A lysine on a helix of the archaeal large ribosomal subunit protein uL23 lay within the site examined here, offering a binder a positive charge, a long aliphatic stem and a backbone open to hydrogen bonding. Beside it stretched a hydrophobic patch bordered by acidic residues.

The target had the sequence: MKRTIILEKVKATEKVVRQIETENVLVFVVDRSISKPEIKKEVENVFDVEVQKVRTHTSKNKKIAYVKLKPEFVAADVATKLGVI

The starting binder, a nanobody of 123 residues, had the sequence: EVQLVESGGGVVQPGRSLRLSCAASGFTLSKSIMHWVRQAPGKGLEWIGNIWRGDYTVYNPSLKSLVTISRDDSTNTLYLQMNSLRAEDTAIYYCARDKQNFRKDAPPEPPSWGKGTLVTVSS

Predicted structure:
């Protein structure tokens, strides 16, 4: 099934910035219906990176995705190009 | 050889719309991060936005409602649609290619820039 997945940026709080830099993760808001494999595929396609792990947390009908990149990739560089940090 | 050629600039009245083009050669445009940037007379560079693979776009928040970035993969051409133009939008508009390589050991590469196209918004 092919569909548009919207990767919404999150506010760059001190905690988010620390997670990006120390845990090599990107943080996005996605629709609650979007699965971890779908998030992984979309992030890898859009940013041309490899994802190690996706964690999610649902809050107020939105899903927050913590997308850890494989060690050979630098999440902080992606976040910089996105304007998050 | 990478080449970026902007076009579509000119003199336009306030309130009108204008679409700029950036013709790319020497690389596949859809596999790079492409930026639009402008420079008003006597001012520094102002980033407008970029477009990523899969048509994912990011905009300068101050310009978000006024601009749309798109591309046509069949002609390897990047576009900037600007609406409700104002005198303050008078600037040289540039497109730039930013190689998408986020590996930690990747060598740094400077962006490739076009020559720019002048947009003058004047009544």
């Amino acid at each position: 099934m092919k569909r548009t997945i919207i990767l919404e940026k999150v506010k760059a709080t001190e905690k988010v910035v620390r997670q990006i830099e120390t845990e090599n993760v990107l943080v996005f808001v996605v629709d609650r219906s979007i699965s971890k494999p779908e998030i992984k595929k979309e992030v890898e396609n859009v940013f041309d990176v490899e994802v190690q792990k996706v964690r999610t947390h649902t809050s107020k009908n939105k899903k927050i995705a913590y997308v850890k990149l494989k060690p050979e990739f630098v999440a902080a560089d992606v976040a910089t190009k996105l304007g998050v940090i | 050889e990478v080449q970026l050629v902007e076009s579509g600039g000119g003199v336009v009245q306030p309130g009108r719309s204008l679409r700029l083009s950036c013709a790319a050669s020497g690389f596949t445009l859809s596999k790079s991060i492409m930026h639009w940037v402008r420079q008003a007379p006597g001012k520094g560079l102002e980033w407008i936005g970029n477009i990523w693979r899969g048509d994912y776009t990011v905009y300068n928040p101050s310009l978000k409602s006024l601009v749309t970035i798109s591309r046509d993969d069949s002609t390897n051409t990047l576009y900037l649609q600007m609406n409700s133009l104002r005198a303050e939008d008078t600037a040289i508009y540039y497109c730039a290619r930013d190689k998408q390589n986020f590996r930690k050991d990747a060598p740094p590469e400077p962006p490739s820039w076009g020559k720019g196209t002048l947009v003058t918004v004047s009544s």

All structures and effects on binding were computed rather than measured, and are best read as plausible estimates. Residues were numbered sequentially along each chain, without an antibody numbering scheme. Each mutant was made from, and compared with, the best design up to that point, termed the template.

Under the p.Lys104His variant, interaction with the target was predicted to be disfavoured. At this CDR3 position, both lysine and histidine lay against target Glu72 and shared a main-chain hydrogen bond with it. Nearby, binder Arg103 exchanged its salt bridge to target Glu50 for contact with Glu72, and binder Gln100 gained a hydrogen bond to target Lys81. These mixed changes did not clearly explain the decline, and lysine was retained.

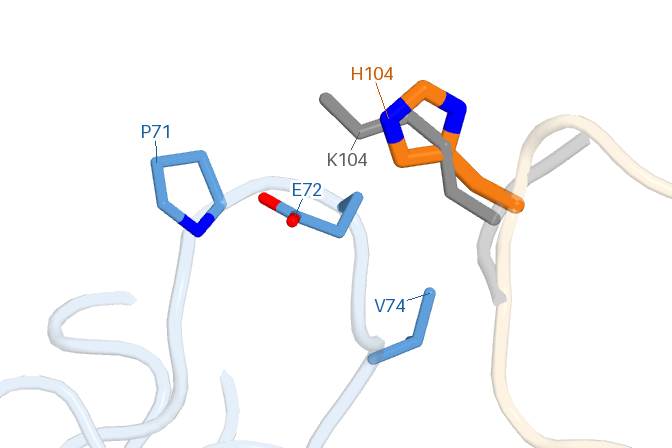
The p.Lys104His substitution, with the old side chain in gray, the new one in orange, and target Pro71, Glu72 and Val74 in blue. These views use one predicted model apiece and draw its polar contacts as dashes; only those that persist from model to model count as bonds in the text.

Carrying p.Arg103Ala, the binder formed a modelled interaction weaker than that of the template. The CDR3 arginine had paired with target Glu50 and rested against Phe73, whereas alanine only grazed Glu72 and Phe73. The loss of charge, of nonpolar surface or of both could have been responsible, and the mutant was set aside.

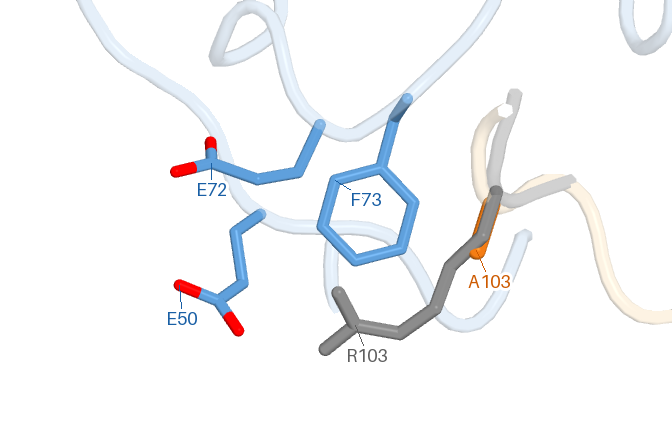
The p.Arg103Ala substitution beside target Glu50, Glu72 and Phe73.

The substitution p.Lys104Pro was likely, relative to the template, highly detrimental to binding. The mutant could not be placed reliably on the target and was discarded. Proline lacks an amide hydrogen and restricts the backbone, so it may have been incompatible with the loop geometry that let Lys104 hydrogen-bond to the main chain of target Glu72.

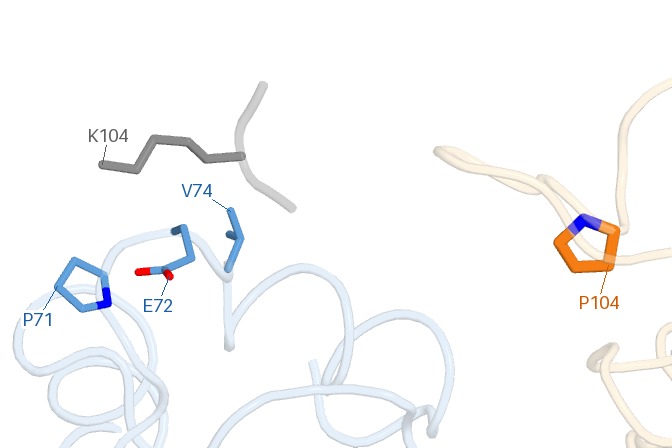
The p.Lys104Pro mutant laid onto the template's pose, with target Pro71, Glu72 and Val74.

In the binder, p.Arg103Ile was expected to leave affinity essentially intact. Isoleucine gave up the salt bridge to target Glu50 but preserved the contact with Phe73, while binder Gln100 gained a hydrogen bond to target Lys81. Set against the alanine mutant, this suggested that covering the aromatic ring mattered more than carrying a charge. As with every tie, the template stayed as it was.

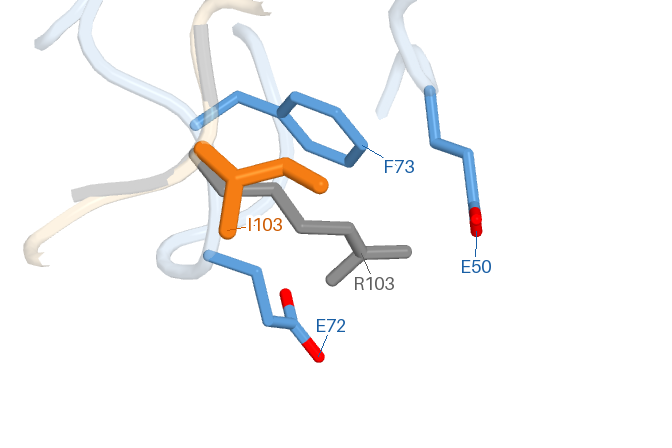
The p.Arg103Ile substitution beside target Glu50, Glu72 and Phe73.

With p.Arg53Ser, the predicted interaction was largely unaffected. This CDR2 arginine had touched target Val46 and formed a salt bridge with Asp48, and serine kept only the Val46 contact. The ion pair appeared dispensable, perhaps because the attraction between surface charges is often offset by the cost of removing water from them.

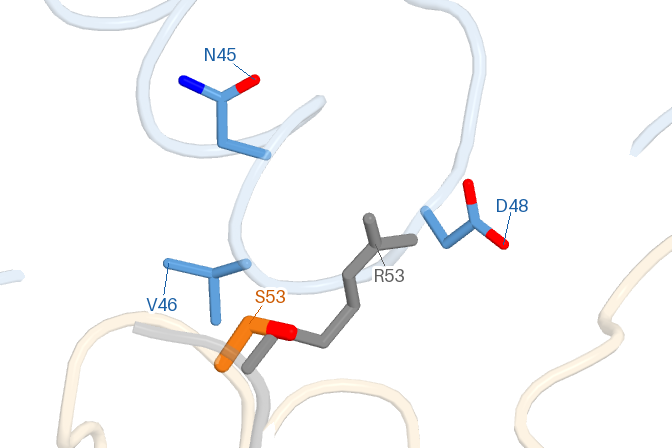
The p.Arg53Ser substitution with target Asn45, Val46 and Asp48.

The binder carrying p.Trp52Ala was computed to interact more weakly than the template. In CDR2, tryptophan had spanned target Phe47, Lys81 and Leu82, but alanine scarcely reached Leu82. A new contact between binder Ile33 and target Leu82 apparently could not make up for uncovering this largely nonpolar surface, and tryptophan was kept.

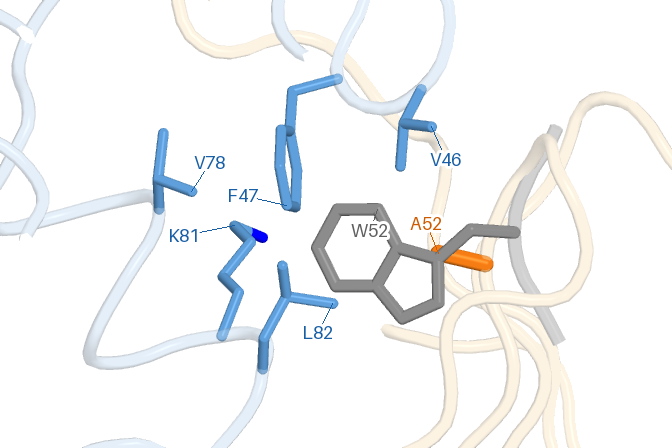
The p.Trp52Ala substitution among target Val46, Phe47, Val78, Lys81 and Leu82.

At the same position, p.Trp52Leu was likely neutral for binding. Leucine still met target Phe47 and Leu82, though no longer Lys81. Elsewhere, binder Phe102 gained contact with target Phe47, and binder Arg53 parted from target Asp48. Since leucine sufficed where alanine had not, the position seemed to require hydrophobic bulk without needing an aromatic ring.

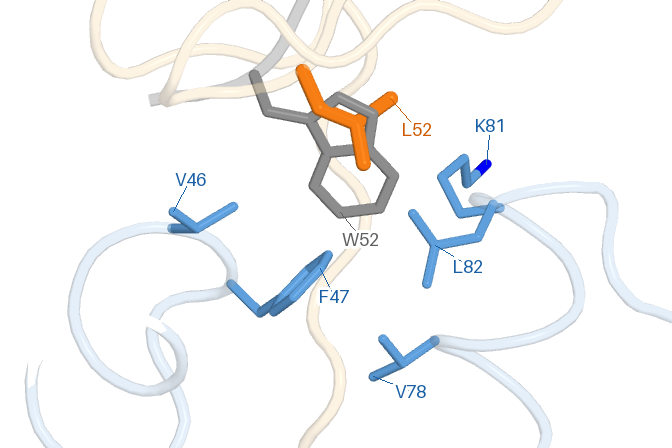
The p.Trp52Leu substitution among target Val46, Phe47, Val78, Lys81 and Leu82.

Introducing p.Phe102Ile into CDR3 was expected to lower affinity sharply. Phenylalanine had nestled among target Val49, Asp77, Val78 and Lys81, with its backbone hydrogen-bonded to that of Val74. No dependable bound arrangement emerged for the mutant, which was rejected. The shorter, β-branched isoleucine presumably could not fill the space occupied by the flat ring, despite being hydrophobic itself.

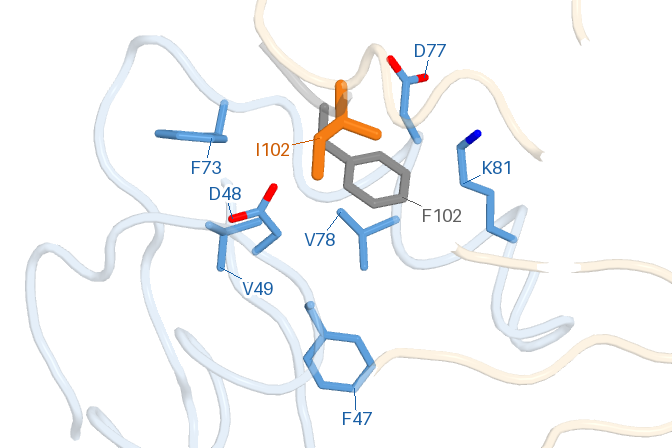
The p.Phe102Ile substitution with target residues including Val49, Asp77, Val78 and Lys81.

Under the p.Leu29Ile variant, interaction with the target was predicted to be favoured. Neither residue at this CDR1 position made persistent contact with the target, so the contacts offered no explanation, although an indirect effect on loop shape was conceivable. The mutant became the template.

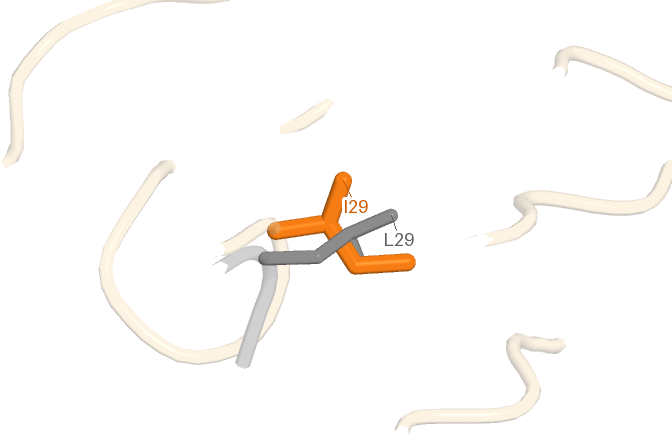
The p.Leu29Ile substitution, with no target residue near enough to be drawn.

Carrying p.Arg53Lys, the binder roughly matched the new template in its modelled interaction. Lysine preserved the salt bridge with target Asp48 but lost the packing that arginine had made against Val46 and Asp48. Together with the serine mutant, this pointed to a tolerant position.

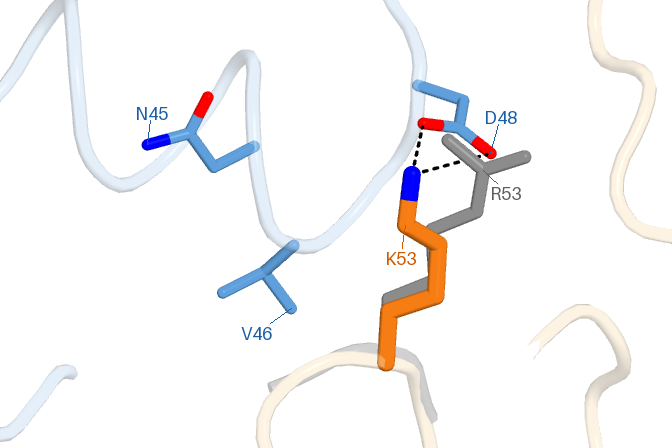
The p.Arg53Lys substitution with target Asn45, Val46 and Asp48.

Relative to the template, p.Val58Leu was probably neutral for binding. Both aliphatic side chains reached from CDR2 to target Lys9 and Leu82. The mutant lost the contact of binder Ile33 with target Lys81, as well as the hydrogen bond from binder Asn50 to the backbone of that lysine, without an evident net cost. Valine remained in place.

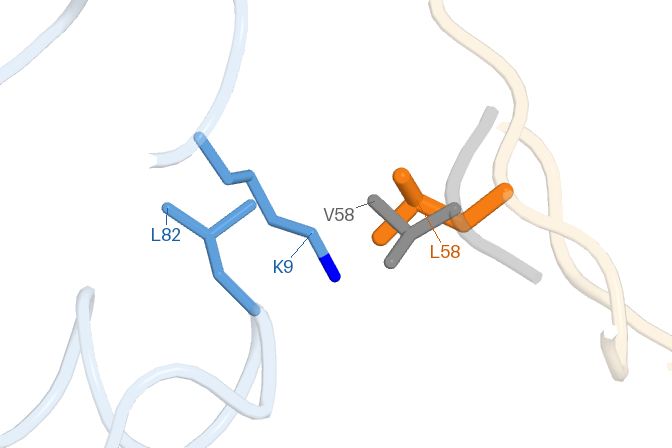
The p.Val58Leu substitution beside target Lys9 and Leu82.

The substitution p.Gly54Arg was expected to raise affinity for the target. Glycine had made no lasting contact, whereas arginine extended from CDR2 along a target helix, lying against Glu42, Asn45 and Val46 and forming a salt bridge with Glu42. The added surface and complementary charge plausibly outweighed a lost contact between binder Lys104 and target Val74. The substitution was carried forward alongside p.Leu29Ile.

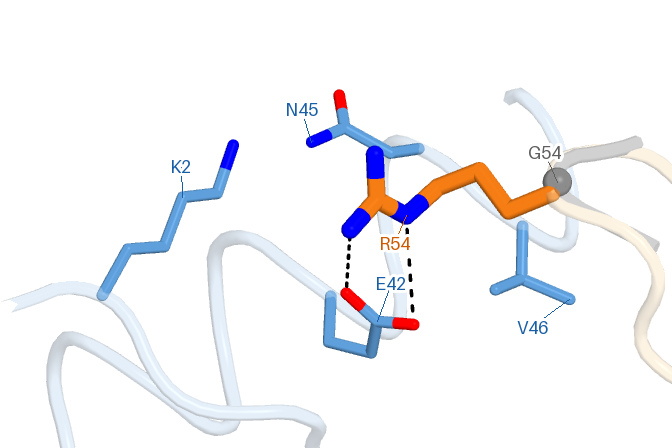
The p.Gly54Arg substitution with target Lys2, Glu42, Asn45 and Val46.

With p.Gln100Leu, the computed interaction was favoured. The CDR3 glutamine had hydrogen-bonded to the backbone of target Val46 and Phe47 while leaning on Phe47. Leucine relinquished those bonds and lay against Phe47 and Asp48, and binder Arg53 gained a hydrogen bond to the backbone of target Asn45. A nonpolar side chain may have suited the surroundings of Phe47 better, since an amide must give up bonds to water before forming new ones. This mutant became the template.

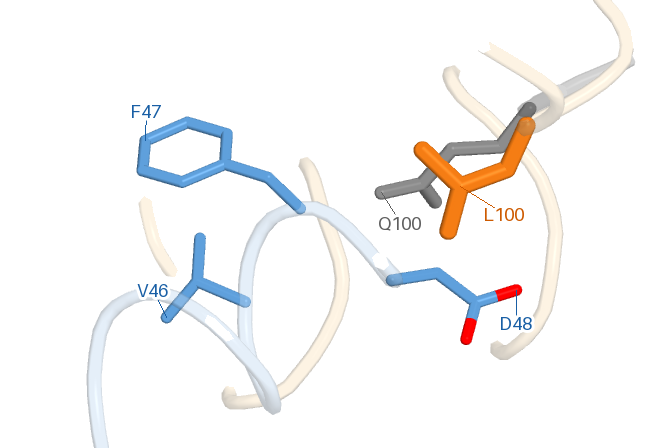
The p.Gln100Leu substitution beside target Val46, Phe47 and Asp48.

The binder bearing p.Lys99Gln was predicted to interact about as strongly as the template. Neither residue engaged the target consistently, despite lying in CDR3. A new hydrogen bond from binder Lys104 to the backbone of target Pro71 brought no discernible advantage, and the substitution was not adopted.

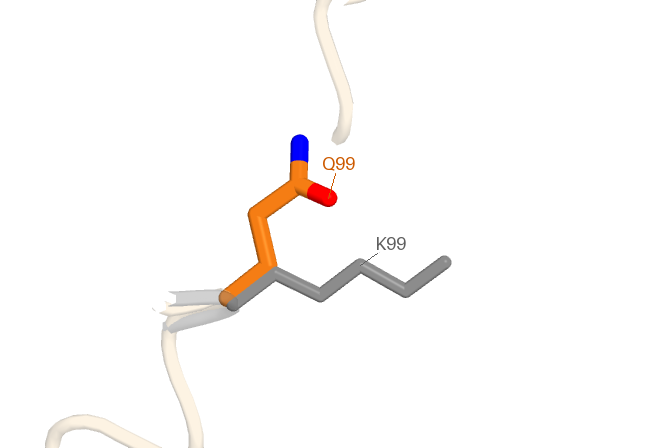
The p.Lys99Gln substitution, with no target residue near enough to be drawn.

In CDR2, p.Asn50Trp was likely to be severely detrimental to binding. Asparagine had hydrogen-bonded to the backbone of target Lys81, whereas tryptophan merely rested against that residue. Binder Ile33 also lost contact with target Lys81, as did binder Val58 with target Lys9. Because the same hydrogen bond had disappeared harmlessly with p.Val58Leu, crowding by the large indole ring seemed the more probable cause. Asparagine was retained.

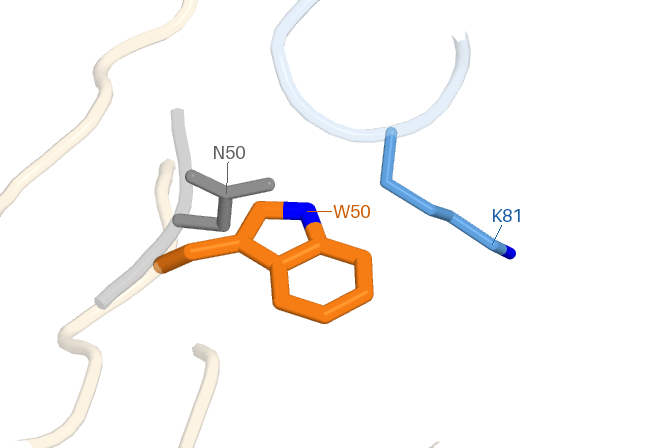
The p.Asn50Trp substitution beside target Lys81.

In the binder, p.Arg103Met was expected to leave affinity about the same. In this template, arginine contacted target Phe73 but no longer paired with Glu50. Methionine kept the Phe73 contact and added one with Glu72, consistent with its flexible, nonpolar chain standing in for the stem of arginine.

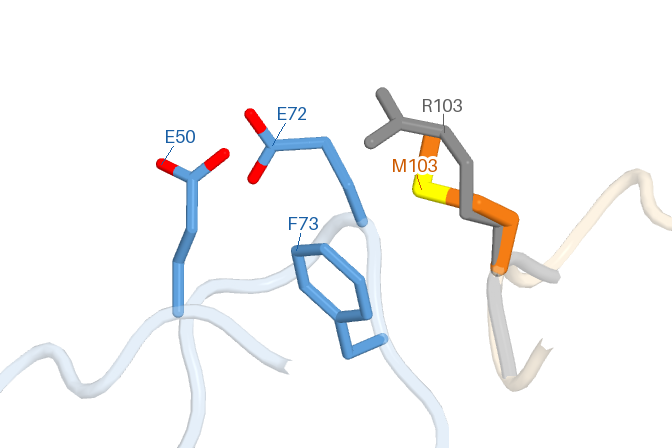
The p.Arg103Met substitution beside target Glu50, Glu72 and Phe73.

Under the p.Arg54Thr variant, the modelled interaction was disfavoured. Threonine still touched target Asn45 and Val46 but lost both the packing and the salt bridge with Glu42. As glycine had also fared worse than arginine, reaching this glutamate appeared to be the source of the benefit, although length and charge were not tested separately. Arginine stayed in the template.

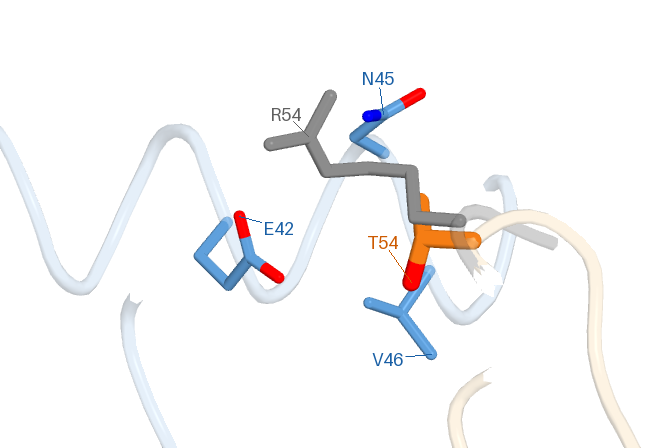
The p.Arg54Thr substitution with target Glu42, Asn45 and Val46.

Carrying p.Arg103Leu, the binder formed a predicted interaction on a par with that of the template. Leucine lay against target Glu72 as well as Phe73, which arginine had already contacted. Thus isoleucine, methionine and leucine all served where alanine had fallen short, supporting the inference that this position needed enough bulk to cover Phe73.

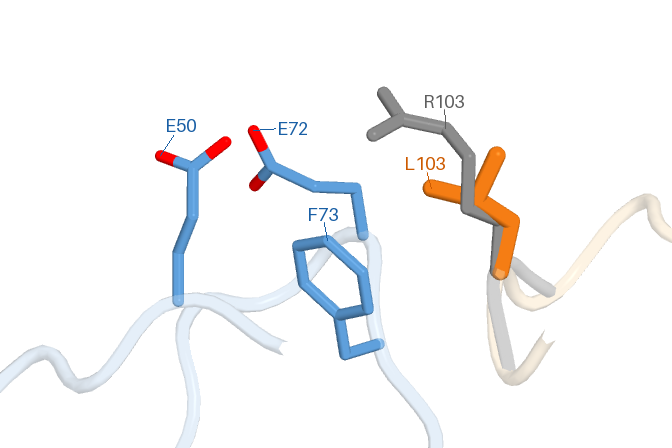
The p.Arg103Leu substitution beside target Glu50, Glu72 and Phe73.

The substitution p.Asp98Glu was likely, relative to the template, detrimental to binding. Either acid at this CDR3 position touched target Lys81 and formed a salt bridge with it. With glutamate, however, binder Ile33 and Asn50 lost their interactions with that lysine and binder Val58 parted from target Lys9, while binder Tyr56 gained contact with target Leu82. The extra methylene group may have preserved the ion pair only by shifting its neighbours, and aspartate was kept.

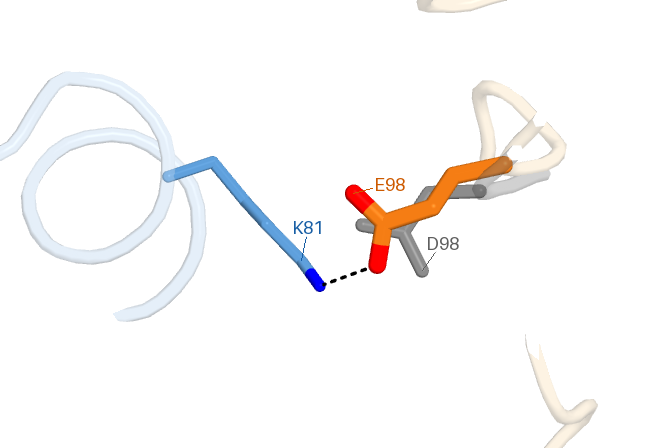
The p.Asp98Glu substitution beside target Lys81.

The best design overall combined p.Leu29Ile, p.Gly54Arg and p.Gln100Leu. It was predicted to bind far better than the starting nanobody, and its interface was modelled with confidence.

Its sequence was: EVQLVESGGGVVQPGRSLRLSCAASGFTISKSIMHWVRQAPGKGLEWIGNIWRRDYTVYNPSLKSLVTISRDDSTNTLYLQMNSLRAEDTAIYYCARDKLNFRKDAPPEPPSWGKGTLVTVSS

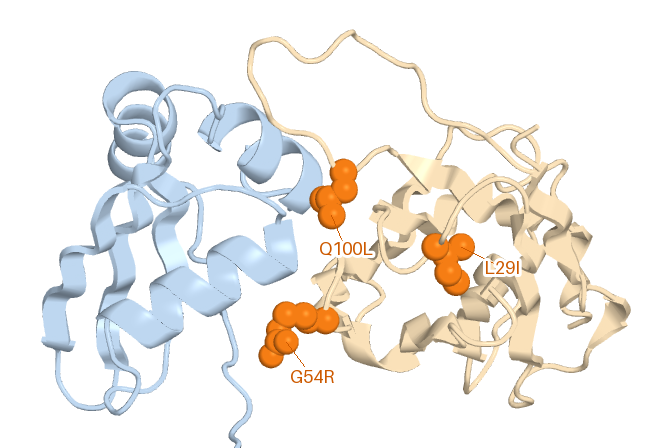
The final complex, with the target in pale blue, the binder in pale orange and the side chains that differ from the start as orange spheres.

Taken together, the predictions favoured a binder that covered the target's hydrophobic patch with well-fitted nonpolar side chains: phenylalanine at binder position 102 against target Val49 and Val78, tryptophan or leucine at 52 over target Phe47 and Leu82, and leucine at 100 beside target Phe47. Around target Lys81 they preferred compact polar residues, namely binder Asn50 and Asp98. Arginine was favoured at binder position 54, where it reached target Glu42, whereas charge seemed optional at 53 and 103, provided that the latter still covered target Phe73. Lysine was the best residue tried at binder position 104, whose backbone bonded to target Glu72, and isoleucine was preferred at 29 for reasons the contacts did not reveal. Binder Tyr56 engaged target Leu7, Val46 and Phe47 but was never varied. The predictions argued against trimming binder position 52 or 103 to alanine, shortening the side chain at 54, replacing the ring at 102 with a branched chain, enlarging the residue at 50 or 98, and placing histidine or, especially, proline at 104.